# Nanobody mutations at the surface of an NlpC/P60 domain

A phenylalanine sits among arginines and aspartates on a helix of the target, an NlpC/P60 domain-containing protein. This helix and nearby loops form the site for a 120-residue nanobody.

Target sequence: MPWTDDYIGLPFLADGRSRAGLDCWGLVRLVYFDRLGIDLPSKAGIYRDGSRDTLREIAAAMEAEAAKWRQVDDPRDCDVILMRSGPLHCHVGLWVGRNAMLHIMAGIDSTVEPIASLRRRNTVVGYFRHD

Starting nanobody: QVQLQESGGGLVQPGGSLRLSCAASGLSISTRAMSWYRQAPGKERELVATTGADGIRKQYADSVKGRFTISRDNAKNTVSLQMNSLKPEDTAVYYCNLRASIDGGRKEYWGQGTQVTVSS

Modelled complex:
Amino acid sequence: MPWTDDYIGLPFLADGRSRAGLDCWGLVRLVYFDRLGIDLPSKAGIYRDGSRDTLREIAAAMEAEAAKWRQVDDPRDCDVILMRSGPLHCHVGLWVGRNAMLHIMAGIDSTVEPIASLRRRNTVVGYFRHD
Amino acid sequence: QVQLQESGGGLVQPGGSLRLSCAASGLSISTRAMSWYRQAPGKERELVATTGADGIRKQYADSVKGRFTISRDNAKNTVSLQMNSLKPEDTAVYYCNLRASIDGGRKEYWGQGTQVTVSS
Repeated sequence: MPWTDDYIGLPFLADGRSRAGLDCWGLVRLVYFDRLGIDLPSKAGIYRDGSRDTLREIAAAMEAEAAKWRQVDDPRDCDVILMRSGPLHCHVGLWVGRNAMLHIMAGIDSTVEPIASLRRRNTVVGYFRHD
Repeated sequence: QVQLQESGGGLVQPGGSLRLSCAASGLSISTRAMSWYRQAPGKERELVATTGADGIRKQYADSVKGRFTISRDNAKNTVSLQMNSLKPEDTAVYYCNLRASIDGGRKEYWGQGTQVTVSS
């Protein structure tokens, strides 16, 4: 059984930080705690509403976090994938082999899907490794 | 219930080697990071090494890089710390640590510790 099975089907919750509900950063943070023993910043309180100001804050926070990490060309298991859909929508997930991503989005429980499928509506900004 | 039991500590001369082992029960370590911490008398507990669940991603404190190697044996549900070129500054109680996310938050499990003494 692949390790991702423990992280599929988890419910979405804006600003969620536990297995009872997660947003995209929350899922990354949960996996990093379990699998890598790394306690990433919570960043709780940033998903206040769907306003343009809140979306800008989320995008800036994700980019600032990614800037602290080493950008890599050859991703490995649990490297972070940063994506954008237009100027306001940033999304993160975890690279999990076979060029697939473990991630969660509003309206969809956590899942693994091919990165190629996501590229139809998103631009991959990069792959980032926490050292 | 989850339990961690360390072994392999002892008295060793400077420059010597020891291998610590931590046996976990009540939870499989194959999906989780495992860590070693140490605490010297009068000092705060500090991280020594971490191995990610796959055994590929590893982190070491600067003071032990090149001398200590963390490894895991998922079939035996154990994590080990090979300590080479030991120095008096490595004298401490060494603790095994396991982390798990749960529905209500996070849980950390600690062993009782094993003493390592480096002295001539």

All structures and outcomes here are predictions from a model, and real binding may differ. Numbering runs sequentially along each chain rather than following an antibody scheme, and residues are the nanobody's unless marked as the target's.

The starting design, which is the first lead, meets the target through all three binding loops: CDR1 (including positions 31 to 33), CDR2 (52 to 59) and CDR3 (99 to 108). Each candidate is built on the current lead and compared with it.

## G to L at position 52, A to G at 53, D to N at 54, E to D at 108

A53 packs against target R35 and shares a backbone hydrogen bond with it. G52, D54 and E108 only graze the site. Computed binding goes down sharply, and no reliable complex emerges. Leucine may crowd the close backbone approach, while glycine may loosen it.

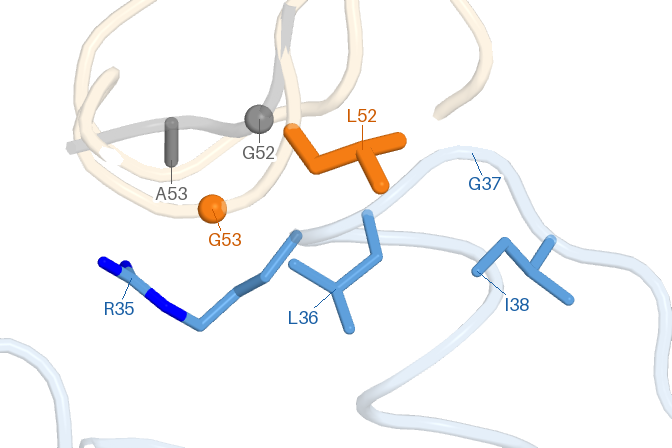
G to L at position 52 and A to G at 53 near target R35 and L36, with old side chains gray, new ones orange and target residues blue. In every panel, a dashed line is a polar contact in that particular model; a bond that most other predictions lack is treated as absent in the text.

## R to P at position 32, R to E at 57, R to K at 99

R32 and R57 form salt bridges with target D34 and D79, respectively, and R99 lies against target F33 and G37. The candidate's computed binding goes far down, leaving its placement uncertain. Glutamate could repel target D79, and proline could distort CDR1.

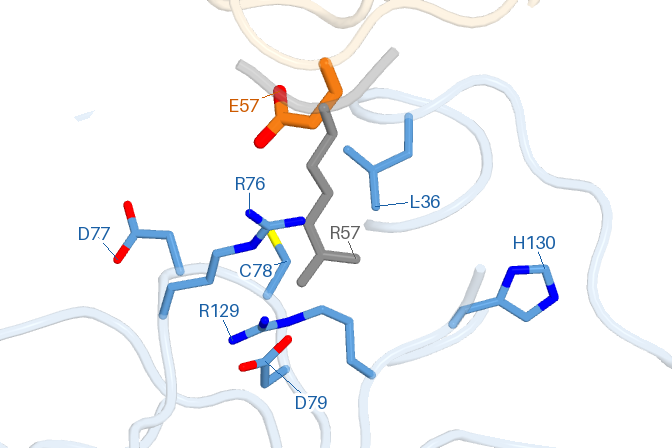
R to E at position 57, with target L36, D79 and R129.

## G to V at position 52, S to K at 101, I to L at 102

S101 touches target L30 and hydrogen bonds to target D34, whereas G52 and I102 are marginal. With these mutations, computed binding goes down steeply and no dependable pose remains. Lysine may be too long for the space serine occupies.

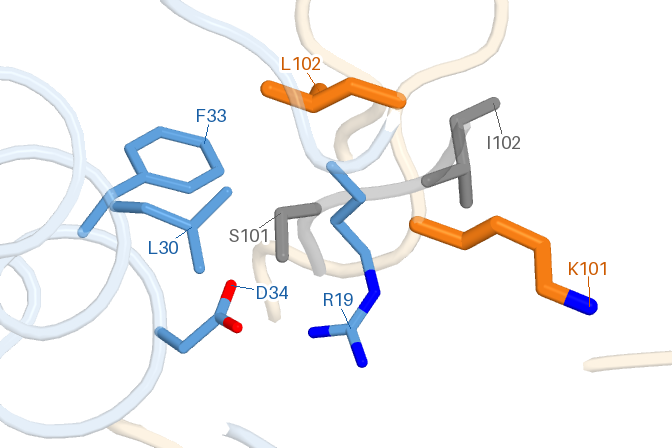
S to K at position 101 and I to L at 102, with target R19, L30 and D34.

## R to N at position 32, I to R at 102, K to R at 107

R32 pairs with target D34, while I102 brushes target R19 and K107 brushes target F33. Computed binding goes up, and this candidate becomes the current lead. The new residues hardly touch the target, the salt bridge disappears, and D103 loses a backbone hydrogen bond to target S18. These contacts do not explain the gain.

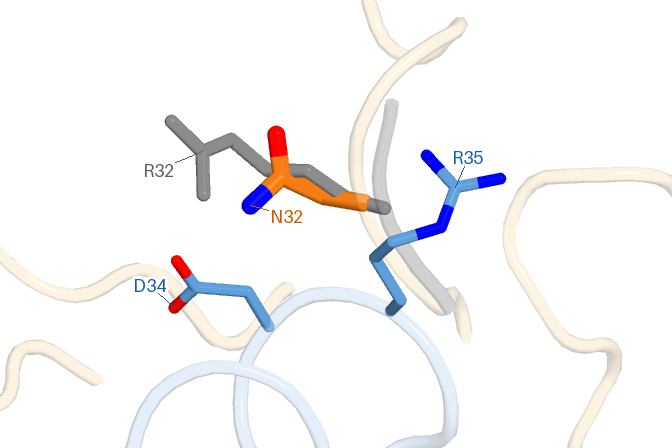
R to N at position 32, with target D34 and R35.

## T to K at position 31, R to I at 107, E to L at 108

T31 skims target D6, D34 and R35, and the other two skim target F33. Computed binding holds roughly level, so the lead stays. K31 gains a salt bridge to target D6 and Q59 reaches target I38, but R99 stops packing against target G37. The changes may offset one another.

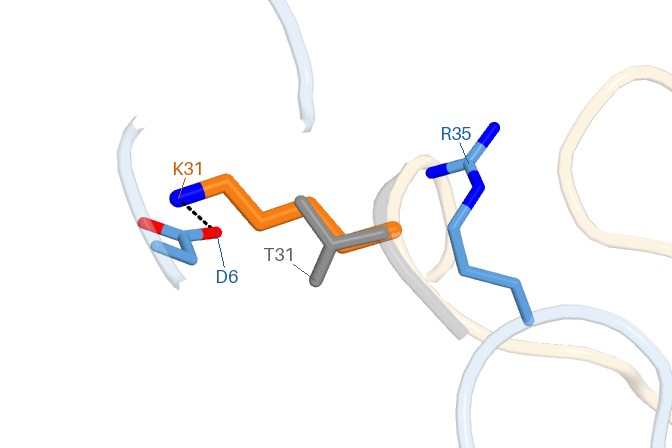
T to K at position 31, with target D6 and R35.

## A to Q at position 53, Q to R at 59, S to L at 101, R to Y at 106

A53 and S101 hold target R35 and D34, respectively, and Q59 is peripheral. R106 touches target F33 and pairs with target D39, but lies near the like-charged target R29. Computed binding goes down heavily, without a credible pose. Enlarging two small, closely fitted residues may obstruct docking.

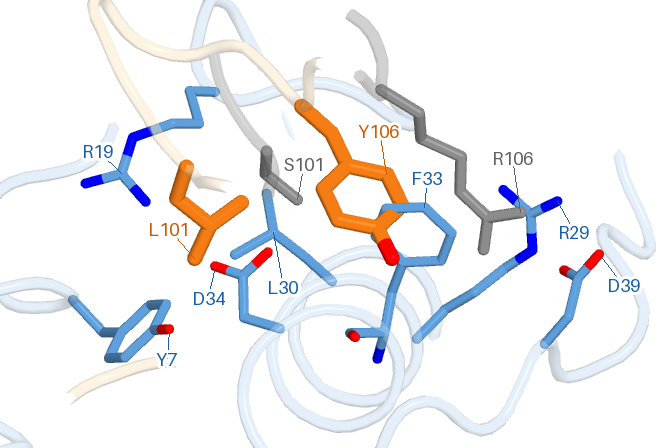
R to Y at position 106 and S to L at 101, with target R29, L30, F33 and D34.

## N to S at position 32, A to N at 53, R to Y at 106

N32 grazes target D34, A53 rests on target R35, and R106 spans target F33 and D39. Here computed binding goes far down, and the model cannot settle on a complex. Both candidates with Y106 also change A53, so either position could be responsible.

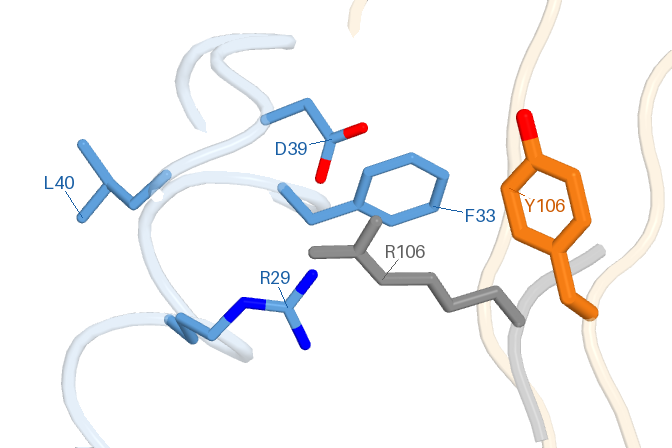
R to Y at position 106, with target R29, F33 and D39.

## R to L at position 106, R to S at 107, E to S at 108

R106 supplies the salt bridge to target D39, while its two neighbors barely reach target F33. Computed binding goes down markedly, and the docking is unreliable. Replacing three consecutive charged residues may alter the shape of CDR3.

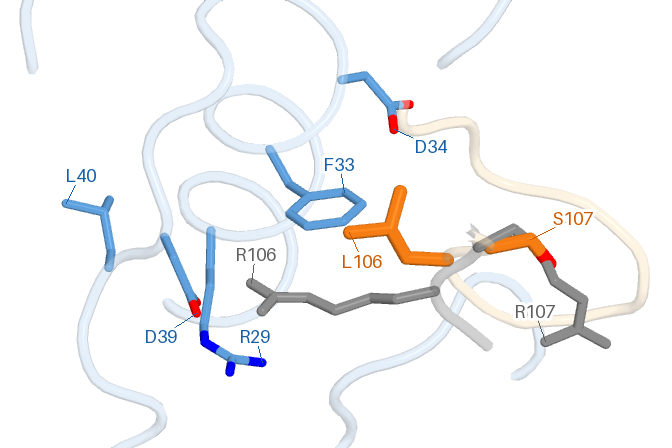
R to L at position 106 and R to S at 107, with target R29, F33 and D39.

## T to I at position 31, R to K at 99, S to D at 101

T31 is peripheral, R99 hydrogen bonds to the backbone of target G37, and S101 bonds to target D34. Computed binding is essentially unchanged, and the lead is kept. I31 packs on target D6, and K99 retains its packing but not the hydrogen bond. D101 makes backbone hydrogen bonds with target R19 and D34, suggesting that another short polar residue can fit here.

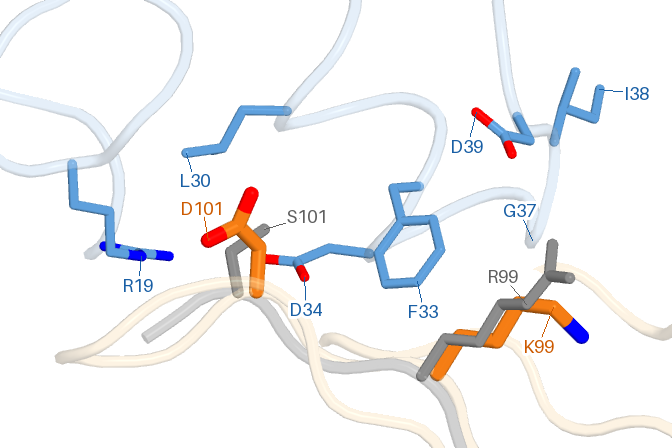
S to D at position 101 and R to K at 99, with target R19, F33, D34 and G37.

## G to A at position 52, R to L at 106, E to D at 108

G52 scarcely meets target L36, R106 sits between opposite charges on target R29 and D39, and E108 grazes target F33. Computed binding goes up, making this the current lead. A52 packs on target L36, L106 packs on target R29 and F33, and R102 gains a salt bridge to target D6. Leucine plausibly trades an ion pair for nonpolar contact without repulsion, though no mutation is tested alone. Its earlier poor showing therefore probably depended on context, including the accompanying serines.

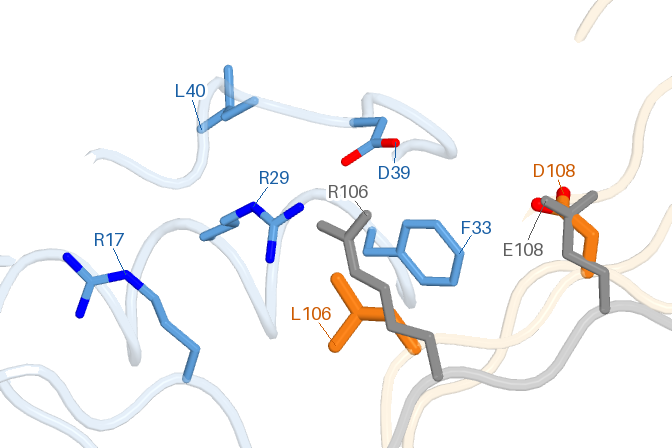
R to L at position 106 and E to D at 108, with target R29, F33 and D39.

## S to Y at position 101, R to W at 102, R to Y at 107, D to M at 108

S101 now hydrogen bonds to target R19 and D34, R102 pairs with target D6, and the other two skim target F33. Computed binding goes down drastically, with no trustworthy pose. As with lysine and leucine, bulk at position 101 is a plausible cause.

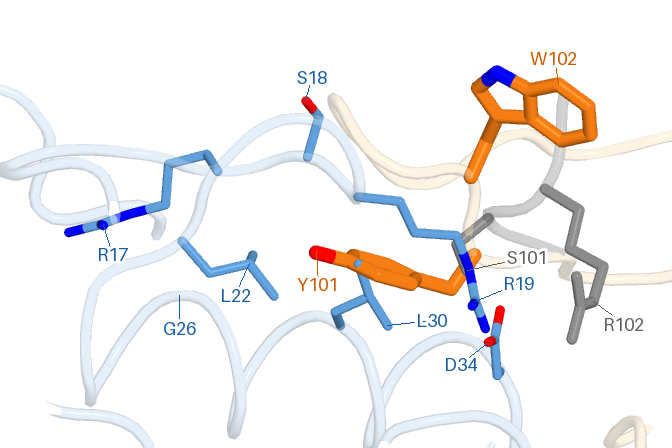
S to Y at position 101 and R to W at 102, with target R19, L30 and D34.

## A to W at position 53, L to A at 106, D to I at 108

A53 contacts target R35, L106 covers target R29 and F33, and D108 is marginal. Computed binding goes down. W53 keeps the backbone bond and reaches target W3 and C78, so a large residue can fit there. However, A106 no longer reaches target R29 and R102 loses its salt bridge, which may outweigh the added contacts.

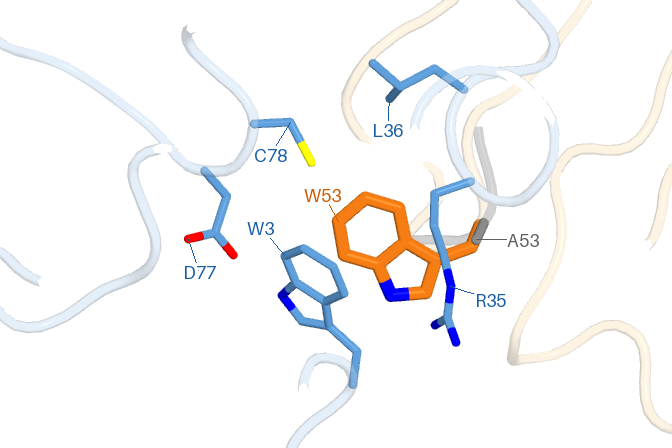
A to W at position 53, with target W3, R35 and C78.

## R to F at position 57, A to Y at 100, G to D at 104, R to K at 107

R57 touches target L36 and hydrogen bonds to the backbone of target H130. A100 and R107 graze target F33, and G104 has no lasting contact. Computed binding goes up, and all four mutations enter the current lead. None of the new residues makes much contact, and R102 loses its salt bridge. Yet S101 now packs on target R19, while R102 and D103 form backbone hydrogen bonds with target R19 and S18, respectively. The benefit may come indirectly from a better-seated CDR3.

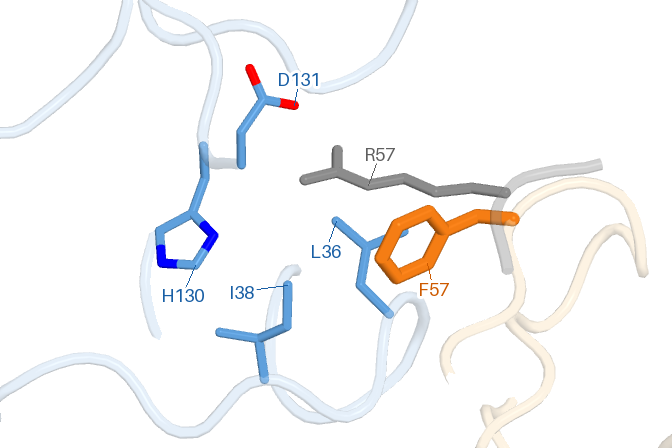
R to F at position 57, with target L36, I38 and H130.

## T to Y at position 31, D to Q at 54, D to Q at 103, D to V at 108

D103 contacts target S18 and A20, and the other three lie at the rim. Computed binding goes down a long way. Y31 reaches target W3, V108 packs on target F33, and Q103 adds contacts with target R19 and A20. But R102 loses its backbone bond to target R19, and L106 leaves target R29. CDR3 may have shifted, and removing three negative charges may not suit this arginine-rich site.

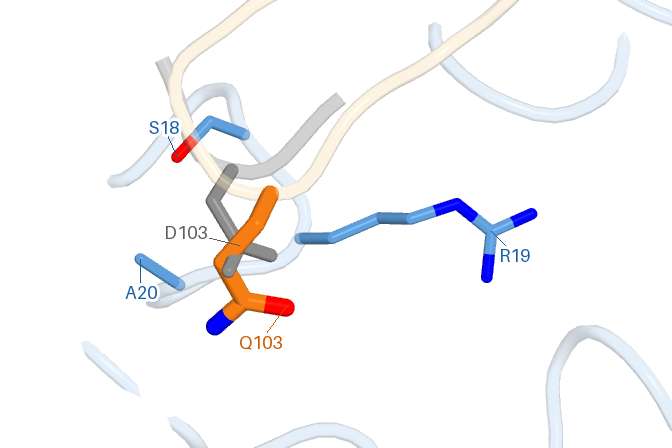
D to Q at position 103, with target S18, R19 and A20.

## F to R at position 57, Y to D at 100, D to G at 103, L to R at 106

F57 and Y100 make only light contact, D103 holds target S18 and A20, and L106 packs on target R29, L30 and F33. Computed binding goes down substantially. R106 regains the salt bridge to target D39, but it and D100 face like charges on target R29 and D34, respectively. G103 makes no stable contact, and the hydrogen bonds to target R19 vanish. Repulsion and a looser loop probably both contribute.

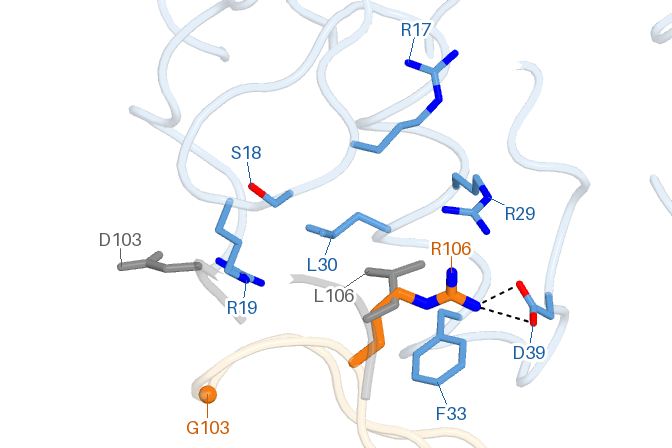
L to R at position 106 and D to G at 103, with target S18, R19, R29 and F33.

## D to Y at position 54, R to L at 99, S to D at 101, K to A at 107

R99 holds target F33 and G37, S101 bridges target R19 and D34, and the other two are marginal. Computed binding goes far down, and no convincing complex forms. Because D101 was tolerated in an earlier lead, losing the long basic side chain at position 99 is a reasonable but unproven suspect.

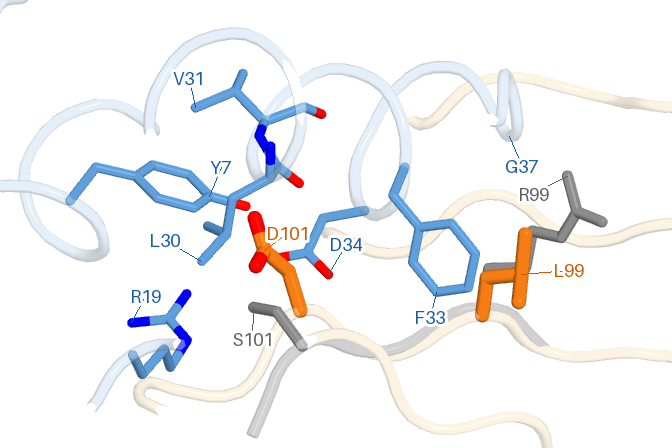
S to D at position 101 and R to L at 99, with target R19, F33, D34 and G37.

## What the target wants from a binder

The best design is the lead that introduced F57, Y100 and D104, and it also carries N32, A52, R102, L106 and D108. Its predicted binding is far above that of the start, and its interface is modelled with confidence.

Final nanobody: QVQLQESGGGLVQPGGSLRLSCAASGLSISTNAMSWYRQAPGKERELVATTAADGIFKQYADSVKGRFTISRDNAKNTVSLQMNSLKPEDTAVYYCNLRYSRDDGLKDYWGQGTQVTVSS

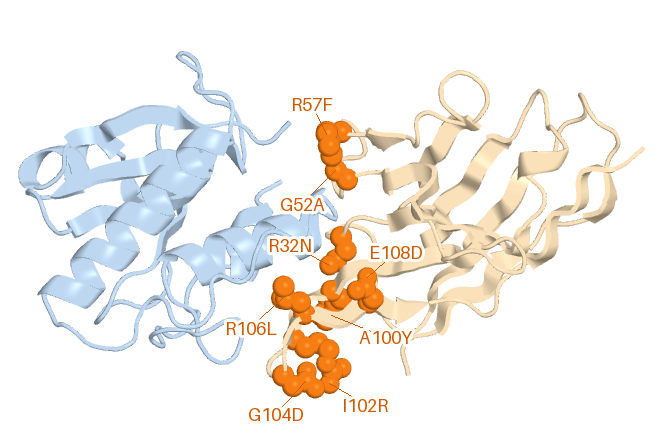
The final complex, with the target pale blue, the nanobody pale orange and side chains differing from the start as orange spheres.

The predictions favor backbone hydrogen bonds supported by compact packing. A33 and A53 bond to the backbones of target D34 and R35, while A33 and A52 pack on target L36. In CDR3, they favor a long basic residue at position 99 against target F33 and G37, and a short polar one at 101 between target R19 and D34. R102 and D103 hold the loop at target S18 to A20 largely through backbone bonds, and leucine at 106 covers target R29, L30 and F33.

The predictions disfavor candidates with residues larger than alanine at 52, bulk at 101, replacements for D103, or an acid at 100 beside target D34, although each was tried only alongside other mutations. Extra salt bridges and rim contacts do not reliably raise computed binding, and the best design's interface has no salt bridge at all.